# Reading a nanobody interface, swap by swap

The starting design is a 123-residue nanobody (VHH) that sits against helices of its target, an HPt domain-containing protein from Parapedobacter. All structures and outcomes here are computed predictions, untested by experiment.

Target sequence: MSNINFEQANMDYLVDLSGGNTQLIKEILQLFVKQTPPDMELLATYIQQEDWENVYRQAHHIKPTLAYVGANGMREELQVIESIAKNRQGLDSITEKFNALLPRLETLYGELNAYLRTID

Starting design: EVQLVESGGGVVQPGGSLRLSCAASGFLFILYNLYWYRQAAGIERELIASISYRGNTNYVDSVKGRFTISRDNSENTMYLQMNSLRAEDTGLYYCAAGYAVVESPGERKPVYWGQGTLVTVSS

Predicted starting complex, target first:
Amino acid sequence: MSNINFEQANMDYLVDLSGGNTQLIKEILQLFVKQTPPDMELLATYIQQEDWENVYRQAHHIKPTLAYVGANGMREELQVIESIAKNRQGLDSITEKFNALLPRLETLYGELNAYLRTID
Amino acid sequence: EVQLVESGGGVVQPGGSLRLSCAASGFLFILYNLYWYRQAAGIERELIASISYRGNTNYVDSVKGRFTISRDNSENTMYLQMNSLRAEDTGLYYCAAGYAVVESPGERKPVYWGQGTLVTVSS
Repeated sequence: MSNINFEQANMDYLVDLSGGNTQLIKEILQLFVKQTPPDMELLATYIQQEDWENVYRQAHHIKPTLAYVGANGMREELQVIESIAKNRQGLDSITEKFNALLPRLETLYGELNAYLRTID
Repeated sequence: EVQLVESGGGVVQPGGSLRLSCAASGFLFILYNLYWYRQAAGIERELIASISYRGNTNYVDSVKGRFTISRDNSENTMYLQMNSLRAEDTGLYYCAAGYAVVESPGERKPVYWGQGTLVTVSS
């Protein structure tokens, strides 16, 4: 039983989806922690380049991966970034919103790694 | 907890070389721009070199051609190779990290700082 106080993550969906299969949970979480930082790096690059079409597409790409780990607050913030880029309205807020995600992602990553250590 | 730990400082003769390292932990290194600052006695801390999350480098004129900044994302470590050292290079050298995306060109807002490593250039 995990004693982790999740701020960003919620494992209920993944536990239900996997039927409690610990090995499947491990594989999904390990893939998430490996792939999400490069995915966010690419989003940062598109924002820095003001490539709003690819900001929209990359934010859209990342959203479902956050849903698997129950990070719905972060998913909603990515939805906001996606909408700003798609509509070209509020573009001056994207940098602040993206940068606010970084500490939350770092917290999420720490929570998922701690959870991984608790399951055998 | 976030940590930036500098090492490699020491005493060197003019014209000599030193390599500084900055080991990072507790944050997602690849999502940050990295900086070296230095502080001489009685002077405000000054930026001397930067390397973006994509690897683009920038230097102040006083160190250009003598210092090389680099980063190794697999080891979460930044480096500063300092060649042709001069007496005026003496000071505390700090590593720092700031968010990858900045609001305006040239803006630097470090959010994490190291404790510094001392470099002394003397005969």

Residues are numbered sequentially along each chain, without an antibody numbering scheme. In the binder's CDR1 loop, Leu28, Ile30, Leu31 and Tyr32 cover a patch that includes target Pro37, Glu41 and Glu106. In CDR2, Tyr53 and Arg54 hydrogen-bond to target Thr45. In CDR3, Tyr99 rests on target Asn99 and Leu102, while Val101 sits among target Ala44, Ile47, Thr95 and Phe98.

Each variant applies one or more binder swaps to the best design so far.

## Variant 1: F27L

Binder Phe27 only grazes target Glu106. What happens with a smaller leucine here?

Prediction: The predicted affinity rises, and F27L is carried forward. Leu27 makes the same marginal contact, so the contacts do not explain the gain.

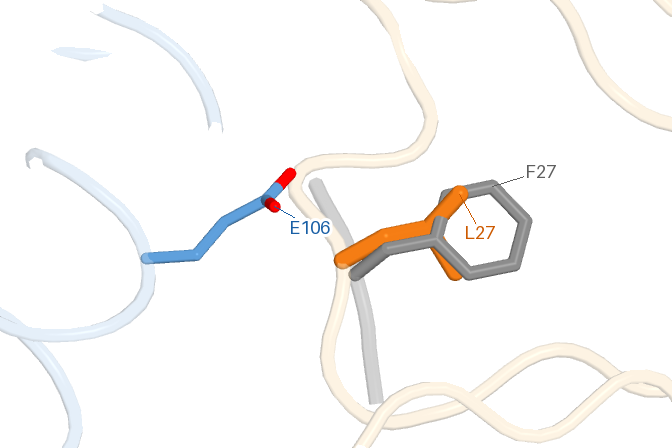
F27L beside target Glu106, with the old side chain gray, the new one orange and target residues blue. Throughout, dashed lines are the polar contacts of just the one model drawn; only those that persist from model to model count as bonds in the text.

## Variant 2: V101I

Binder Val101 nestles against target Ala44, Ile47, Thr95 and Phe98, with a backbone hydrogen bond to target Asn99. How does isoleucine compare?

Prediction: Predicted affinity falls, so valine stays. The variant cannot be placed reliably on the target. Isoleucine adds just one carbon, which suggests a site with little spare room.

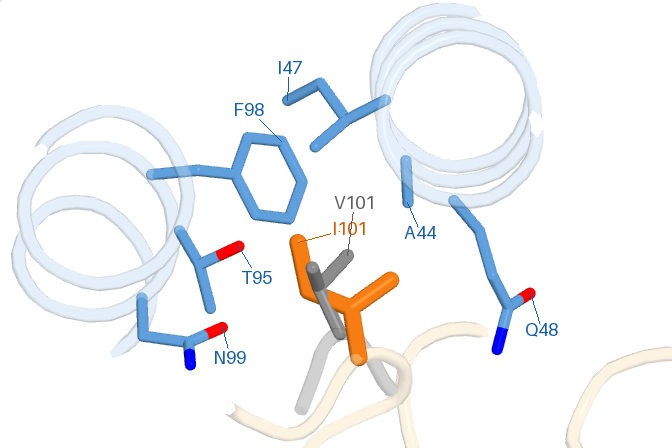
V101I among target Ala44, Ile47, Thr95 and Phe98.

## Variant 3: L28I/I30R/R54I

Binder Leu28 lies against target Leu105, Glu106 and Tyr109. Binder Ile30 now touches target Pro37 and Glu41, and binder Arg54 hydrogen-bonds to target Thr45. What follows from changing all three?

Prediction: Together they raise predicted affinity, and all are kept. Ile28 adds contact with target Pro37, while Ile54 has no lasting partner. Arg30 lies along target Pro37 and Pro38 and forms a salt bridge with Glu41. Pairing those opposite charges plausibly helps, though no swap is tested alone.

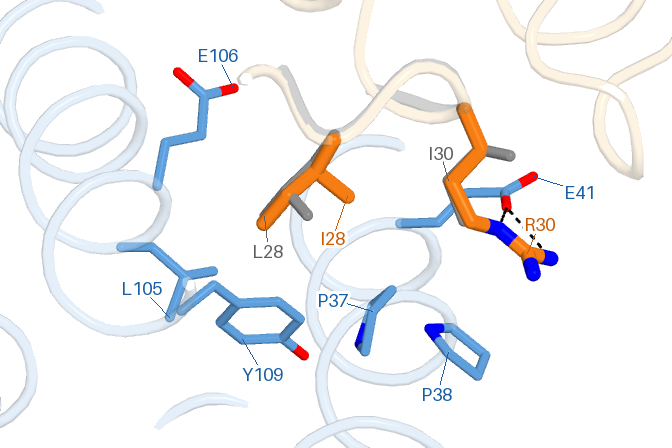
L28I/I30R with target Pro37, Pro38, Glu41, Glu106 and Tyr109.

## Variant 4: G26Y/Y53D/Y99L

Binder Gly26 skims target Glu106, and binder Tyr53 touches target Glu41 and hydrogen-bonds to Thr45. Binder Tyr99 covers target Asn99, Leu102 and Pro103. What if one tyrosine is added and two are replaced?

Prediction: Predicted affinity falls sharply, and the swaps are dropped. No dependable binding geometry emerges. Asp53 may repel target Glu41, and Leu99 offers less surface than a ring, but the effects cannot be separated.

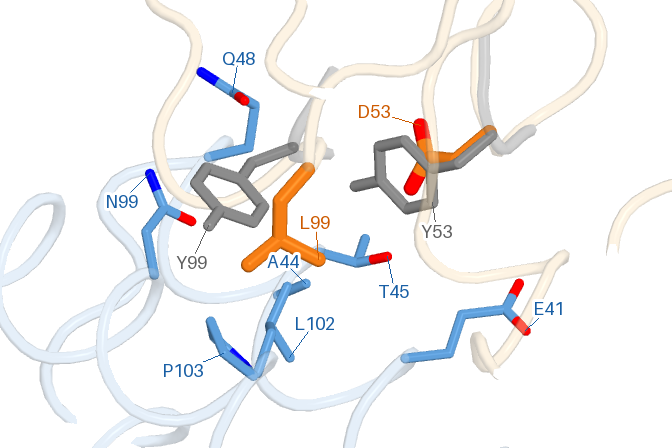
Y53D/Y99L laid onto the earlier design's pose, near target Glu41, Thr45, Asn99 and Leu102.

## Variant 5: Y53N

Binder Tyr53 leans on target Glu41 and hydrogen-bonds to Thr45. How does asparagine, smaller and polar, fare?

Prediction: There is a large fall in predicted affinity, so tyrosine remains. The binder's placement becomes uncertain. Asparagine can form hydrogen bonds, but probably lacks the reach and packing surface of the ring.

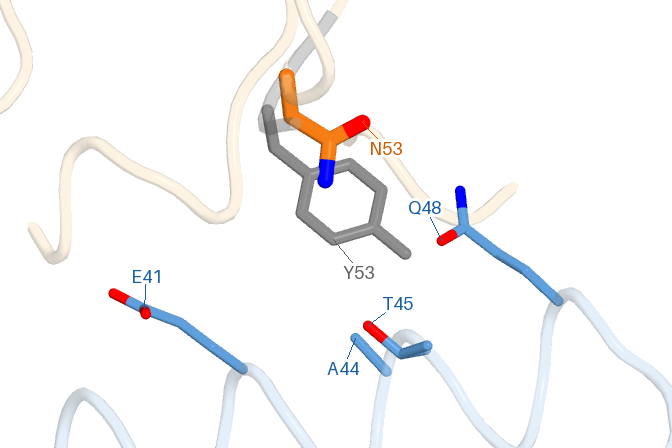
Y53N beside target Glu41, Ala44, Thr45 and Gln48.

## Variant 6: V101Y

Binder Val101 occupies the largely nonpolar site formed by target Ala44, Ile47, Thr95 and Phe98. What does an aromatic side chain do there?

Prediction: Predicted affinity falls steeply, and valine is retained. The variant finds no convincing position. Crowding is the likely reason, consistent with isoleucine costing less than the much larger tyrosine.

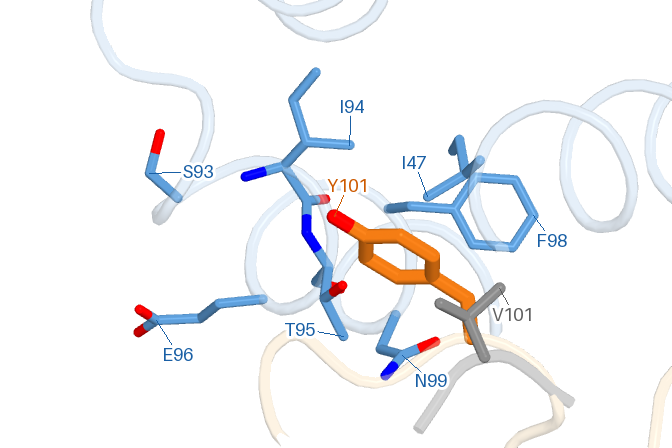
V101Y laid onto the earlier design's pose, among target Ile47, Thr95, Phe98 and Asn99.

## Variant 7: V102Y

Binder Val102 hydrogen-bonds to target Gln48 through its backbone. Does a tyrosine side chain change anything?

Prediction: The swap lowers predicted affinity and is set aside. Tyr102 keeps the backbone bond and gains no partner for its ring. The contacts leave the loss unexplained.

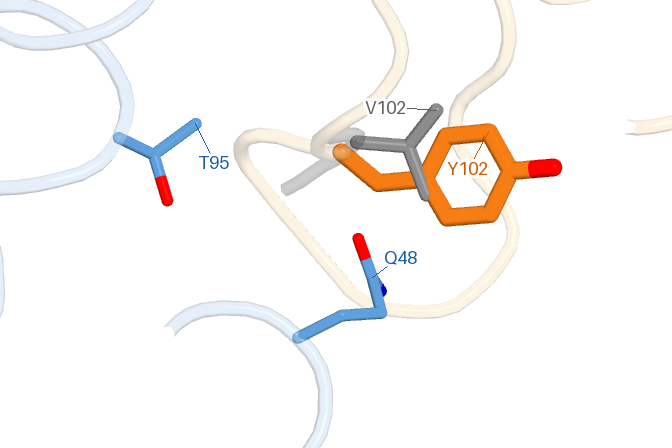
V102Y with target Gln48 and Thr95.

## Variant 8: R30F

Binder Arg30 rests on target Pro37 and Pro38 and pairs with Glu41. What comes of trading its charge for a phenyl ring?

Prediction: Predicted affinity falls a long way, so arginine stays. The modelled arrangement is unreliable. Aromatic rings can stack on proline, but phenylalanine cannot form a salt bridge, suggesting that the charge pair matters.

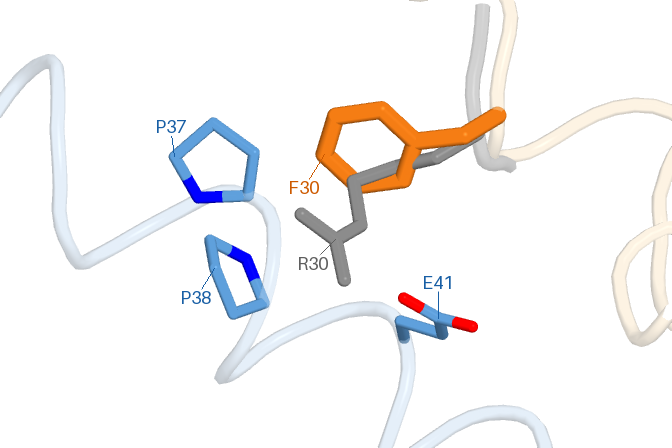
R30F beside target Pro37, Pro38 and Glu41.

## Variant 9: R30L/A100Q/Y112W

Binder Arg30 forms its salt bridge with target Glu41. Binder Ala100 lightly brushes target Ala44 and Gln48, as binder Tyr112 does target Pro103 and Glu106. How do leucine, glutamine and tryptophan perform in their places?

Prediction: A steep fall in predicted affinity rules out this set. There is no trustworthy pose to inspect. Losing the salt bridge would fit the R30F result, although either larger side chain may also contribute.

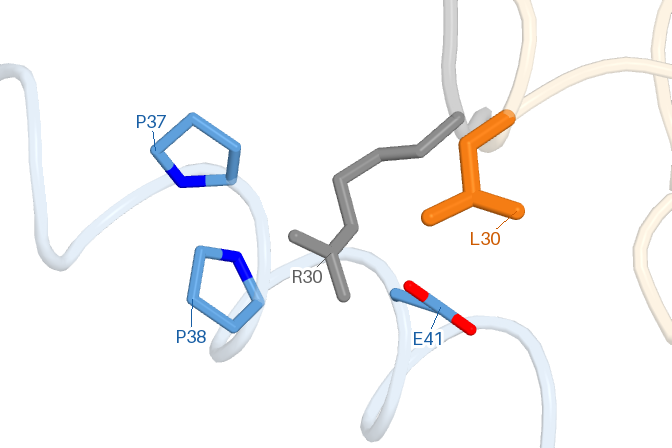
R30L laid onto the earlier design's pose, near target Pro37, Pro38 and Glu41.

## Variant 10: L31P/Y53A

Binder Leu31 sits against target Met40, Glu41 and Leu102, while binder Tyr53 engages target Glu41 and Thr45. What do proline and alanine bring?

Prediction: Predicted affinity falls heavily, and neither swap is kept. How the variant would sit is unclear. Proline may distort CDR1, and alanine removes the tyrosine ring and hydroxyl, so either could be responsible.

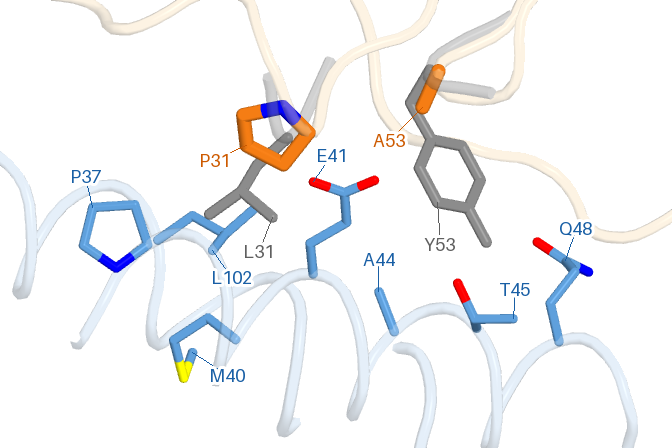
L31P/Y53A laid onto the earlier design's pose, with target Met40, Glu41, Thr45 and Leu102.

## Variant 11: A100P

Binder Ala100 has only glancing contact with target Ala44 and Gln48. What does proline do at this point in CDR3?

Prediction: Predicted affinity rises, and A100P joins the best design so far. Pro100 presses against target Ala44 and Leu102. Its compact, nonpolar ring probably fills space between them, and its restricted backbone may steady the loop beside binder Val101.

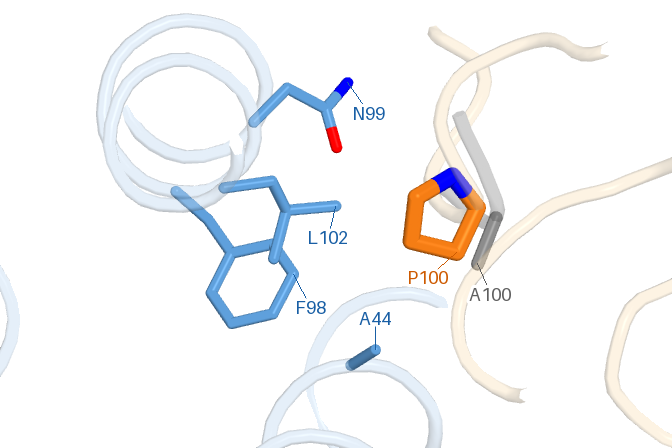
A100P among target Ala44, Phe98, Asn99 and Leu102.

## Variant 12: R30Y/Y32E

Binder Arg30 pairs with target Glu41, while binder Tyr32 touches target Leu102 and hydrogen-bonds to Glu106. What happens when they become tyrosine and glutamate?

Prediction: The pair lowers predicted affinity greatly and is discarded. The complex has no well-defined arrangement. Charge is a likely cause, since the swaps remove a positive partner for target Glu41 and put a negative group near target Glu106.

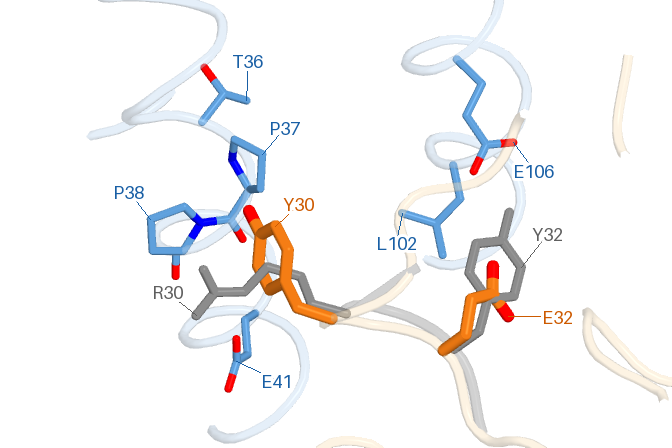
R30Y/Y32E laid onto the earlier design's pose, near target Pro37, Glu41, Leu102 and Glu106.

## Variant 13: L31F/E103S

Binder Leu31 contacts target Met40, Glu41 and Leu102, and binder Glu103 rests on target Thr95. What is the effect of enlarging the first and shortening the second?

Prediction: Predicted affinity falls far below that of the best design so far, which stands. Phe31 additionally reaches target Pro37 and Leu105, but binder Arg30 loses its packing against Pro37, and Ser103 scarcely reaches target Thr95. The ring may crowd its neighbour, though the serine could share the blame.

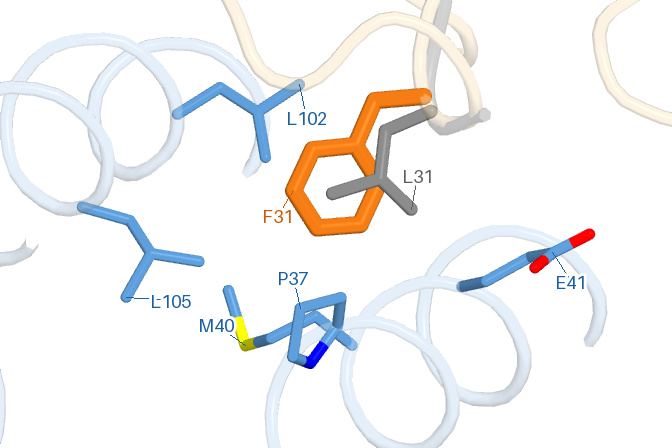
L31F among target Pro37, Met40, Glu41, Leu102 and Leu105.

## Variant 14: G26T/I28L

Binder Gly26 hardly meets target Glu106. Binder Ile28 lies on target Pro37, Leu105, Glu106 and Tyr109, with a backbone hydrogen bond to Glu106. How do threonine and a return to leucine compare?

Prediction: A rise in predicted affinity carries both swaps forward. Thr26 hydrogen-bonds to target Glu106, while Leu28 keeps the packing partners but loses the backbone bond.

Nearby, binder Val2, Leu27 and Leu31 gain contact with target Glu106, Tyr109 and Pro37, respectively. Packing is lost between binder Leu31 and target Leu102, and between binder Tyr32 and target Glu106. CDR1 seems to resettle as a whole, and neither swap can take sole credit.

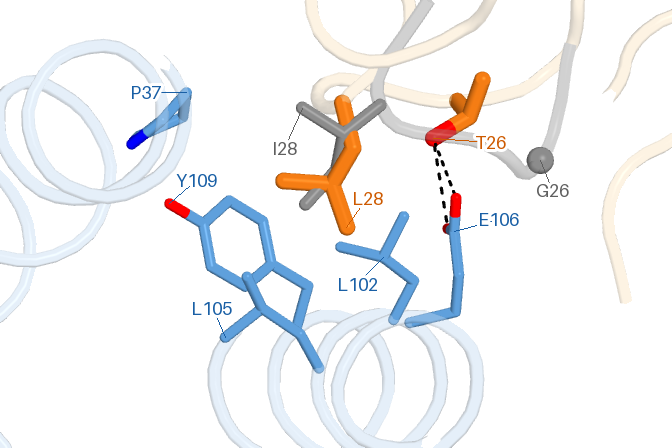
G26T/I28L with target Pro37, Leu105, Glu106 and Tyr109.

## Variant 15: P100V

Binder Pro100 fits against target Ala44 and Leu102. How does valine, also small and nonpolar, behave?

Prediction: Predicted affinity falls markedly, so proline stays. Val100 only skims target Ala44, Gln48, Phe98 and Asn99. Binder Leu31 also loses its packing with target Pro37, as does binder Tyr53 with target Ala44. These losses in other loops suggest that proline's shape helps seat the whole binder.

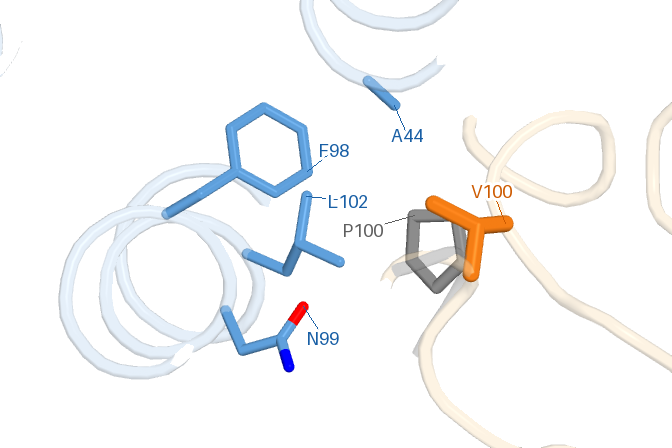
P100V beside target Ala44, Phe98, Asn99 and Leu102.

## Variant 16: Y99W

Binder Tyr99 spans target Asn99, Leu102 and Pro103. What does tryptophan's larger ring system do?

Prediction: With tryptophan, predicted affinity falls, and tyrosine is retained. Trp99 still contacts target Asn99 and Leu102 but loses Pro103, perhaps because its shape matches this surface less well.

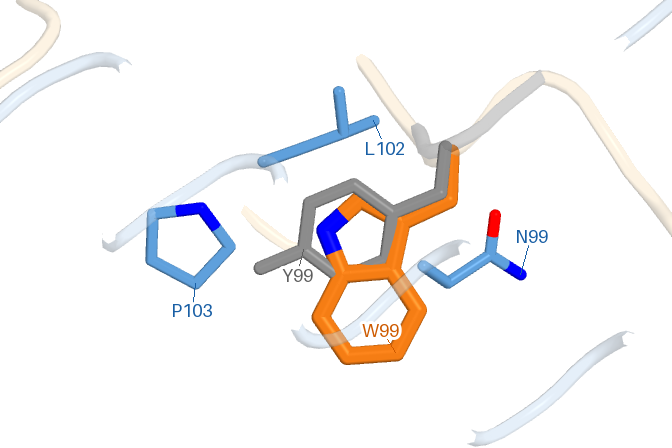
Y99W with target Asn99, Leu102 and Pro103.

## The resulting design

Variant 14 is the best overall, with predicted affinity far above the start and a confidently modelled interface. It carries G26T/F27L/I30R/R54I/A100P, with position 28 back at its original leucine.

Final design: EVQLVESGGGVVQPGGSLRLSCAASTLLFRLYNLYWYRQAAGIERELIASISYIGNTNYVDSVKGRFTISRDNSENTMYLQMNSLRAEDTGLYYCAAGYPVVESPGERKPVYWGQGTLVTVSS

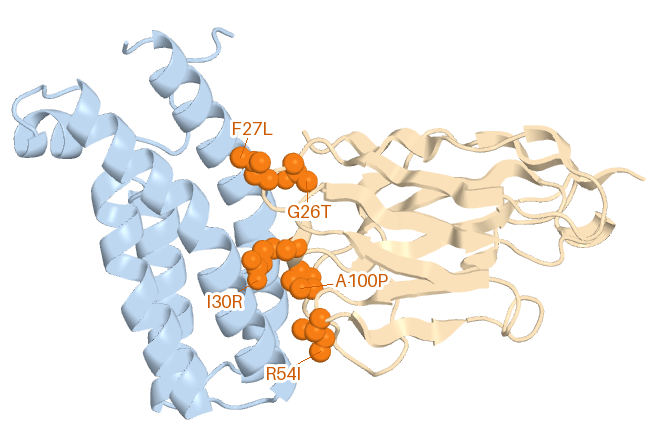
The whole final complex, with the target pale blue, the binder pale orange and side chains that differ from the start as orange spheres.

## What this target wants from a binder

In CDR1, the predictions favor Arg30, long enough to lie along target Pro37 and Pro38 and charged to pair with Glu41. Binder leucines 27, 28 and 31 supply nonpolar packing across target Pro37, Met40, Leu105 and Tyr109. Binder Thr26 and Tyr32 give target Glu106 neutral hydrogen-bond partners.

In CDR2, they favor Tyr53, which combines packing with hydrogen bonds to target Thr45. In CDR3, they favor Tyr99 across target Asn99, Leu102 and Pro103, a rigid Pro100 against target Ala44 and Leu102, and a compact Val101 beside target Ile47 and Phe98. The backbone of binder Val101 and Val102 hydrogen-bonds to target Asn99 and Gln48.

The predictions argue against extra bulk at binder positions 99, 101 and 102, and against giving up the charge at 30, the aromatic ring at 53 or the proline at 100. Acidic residues facing the target's glutamates, and proline or phenylalanine at binder position 31, also look unfavorable, though that evidence comes only from combined swaps.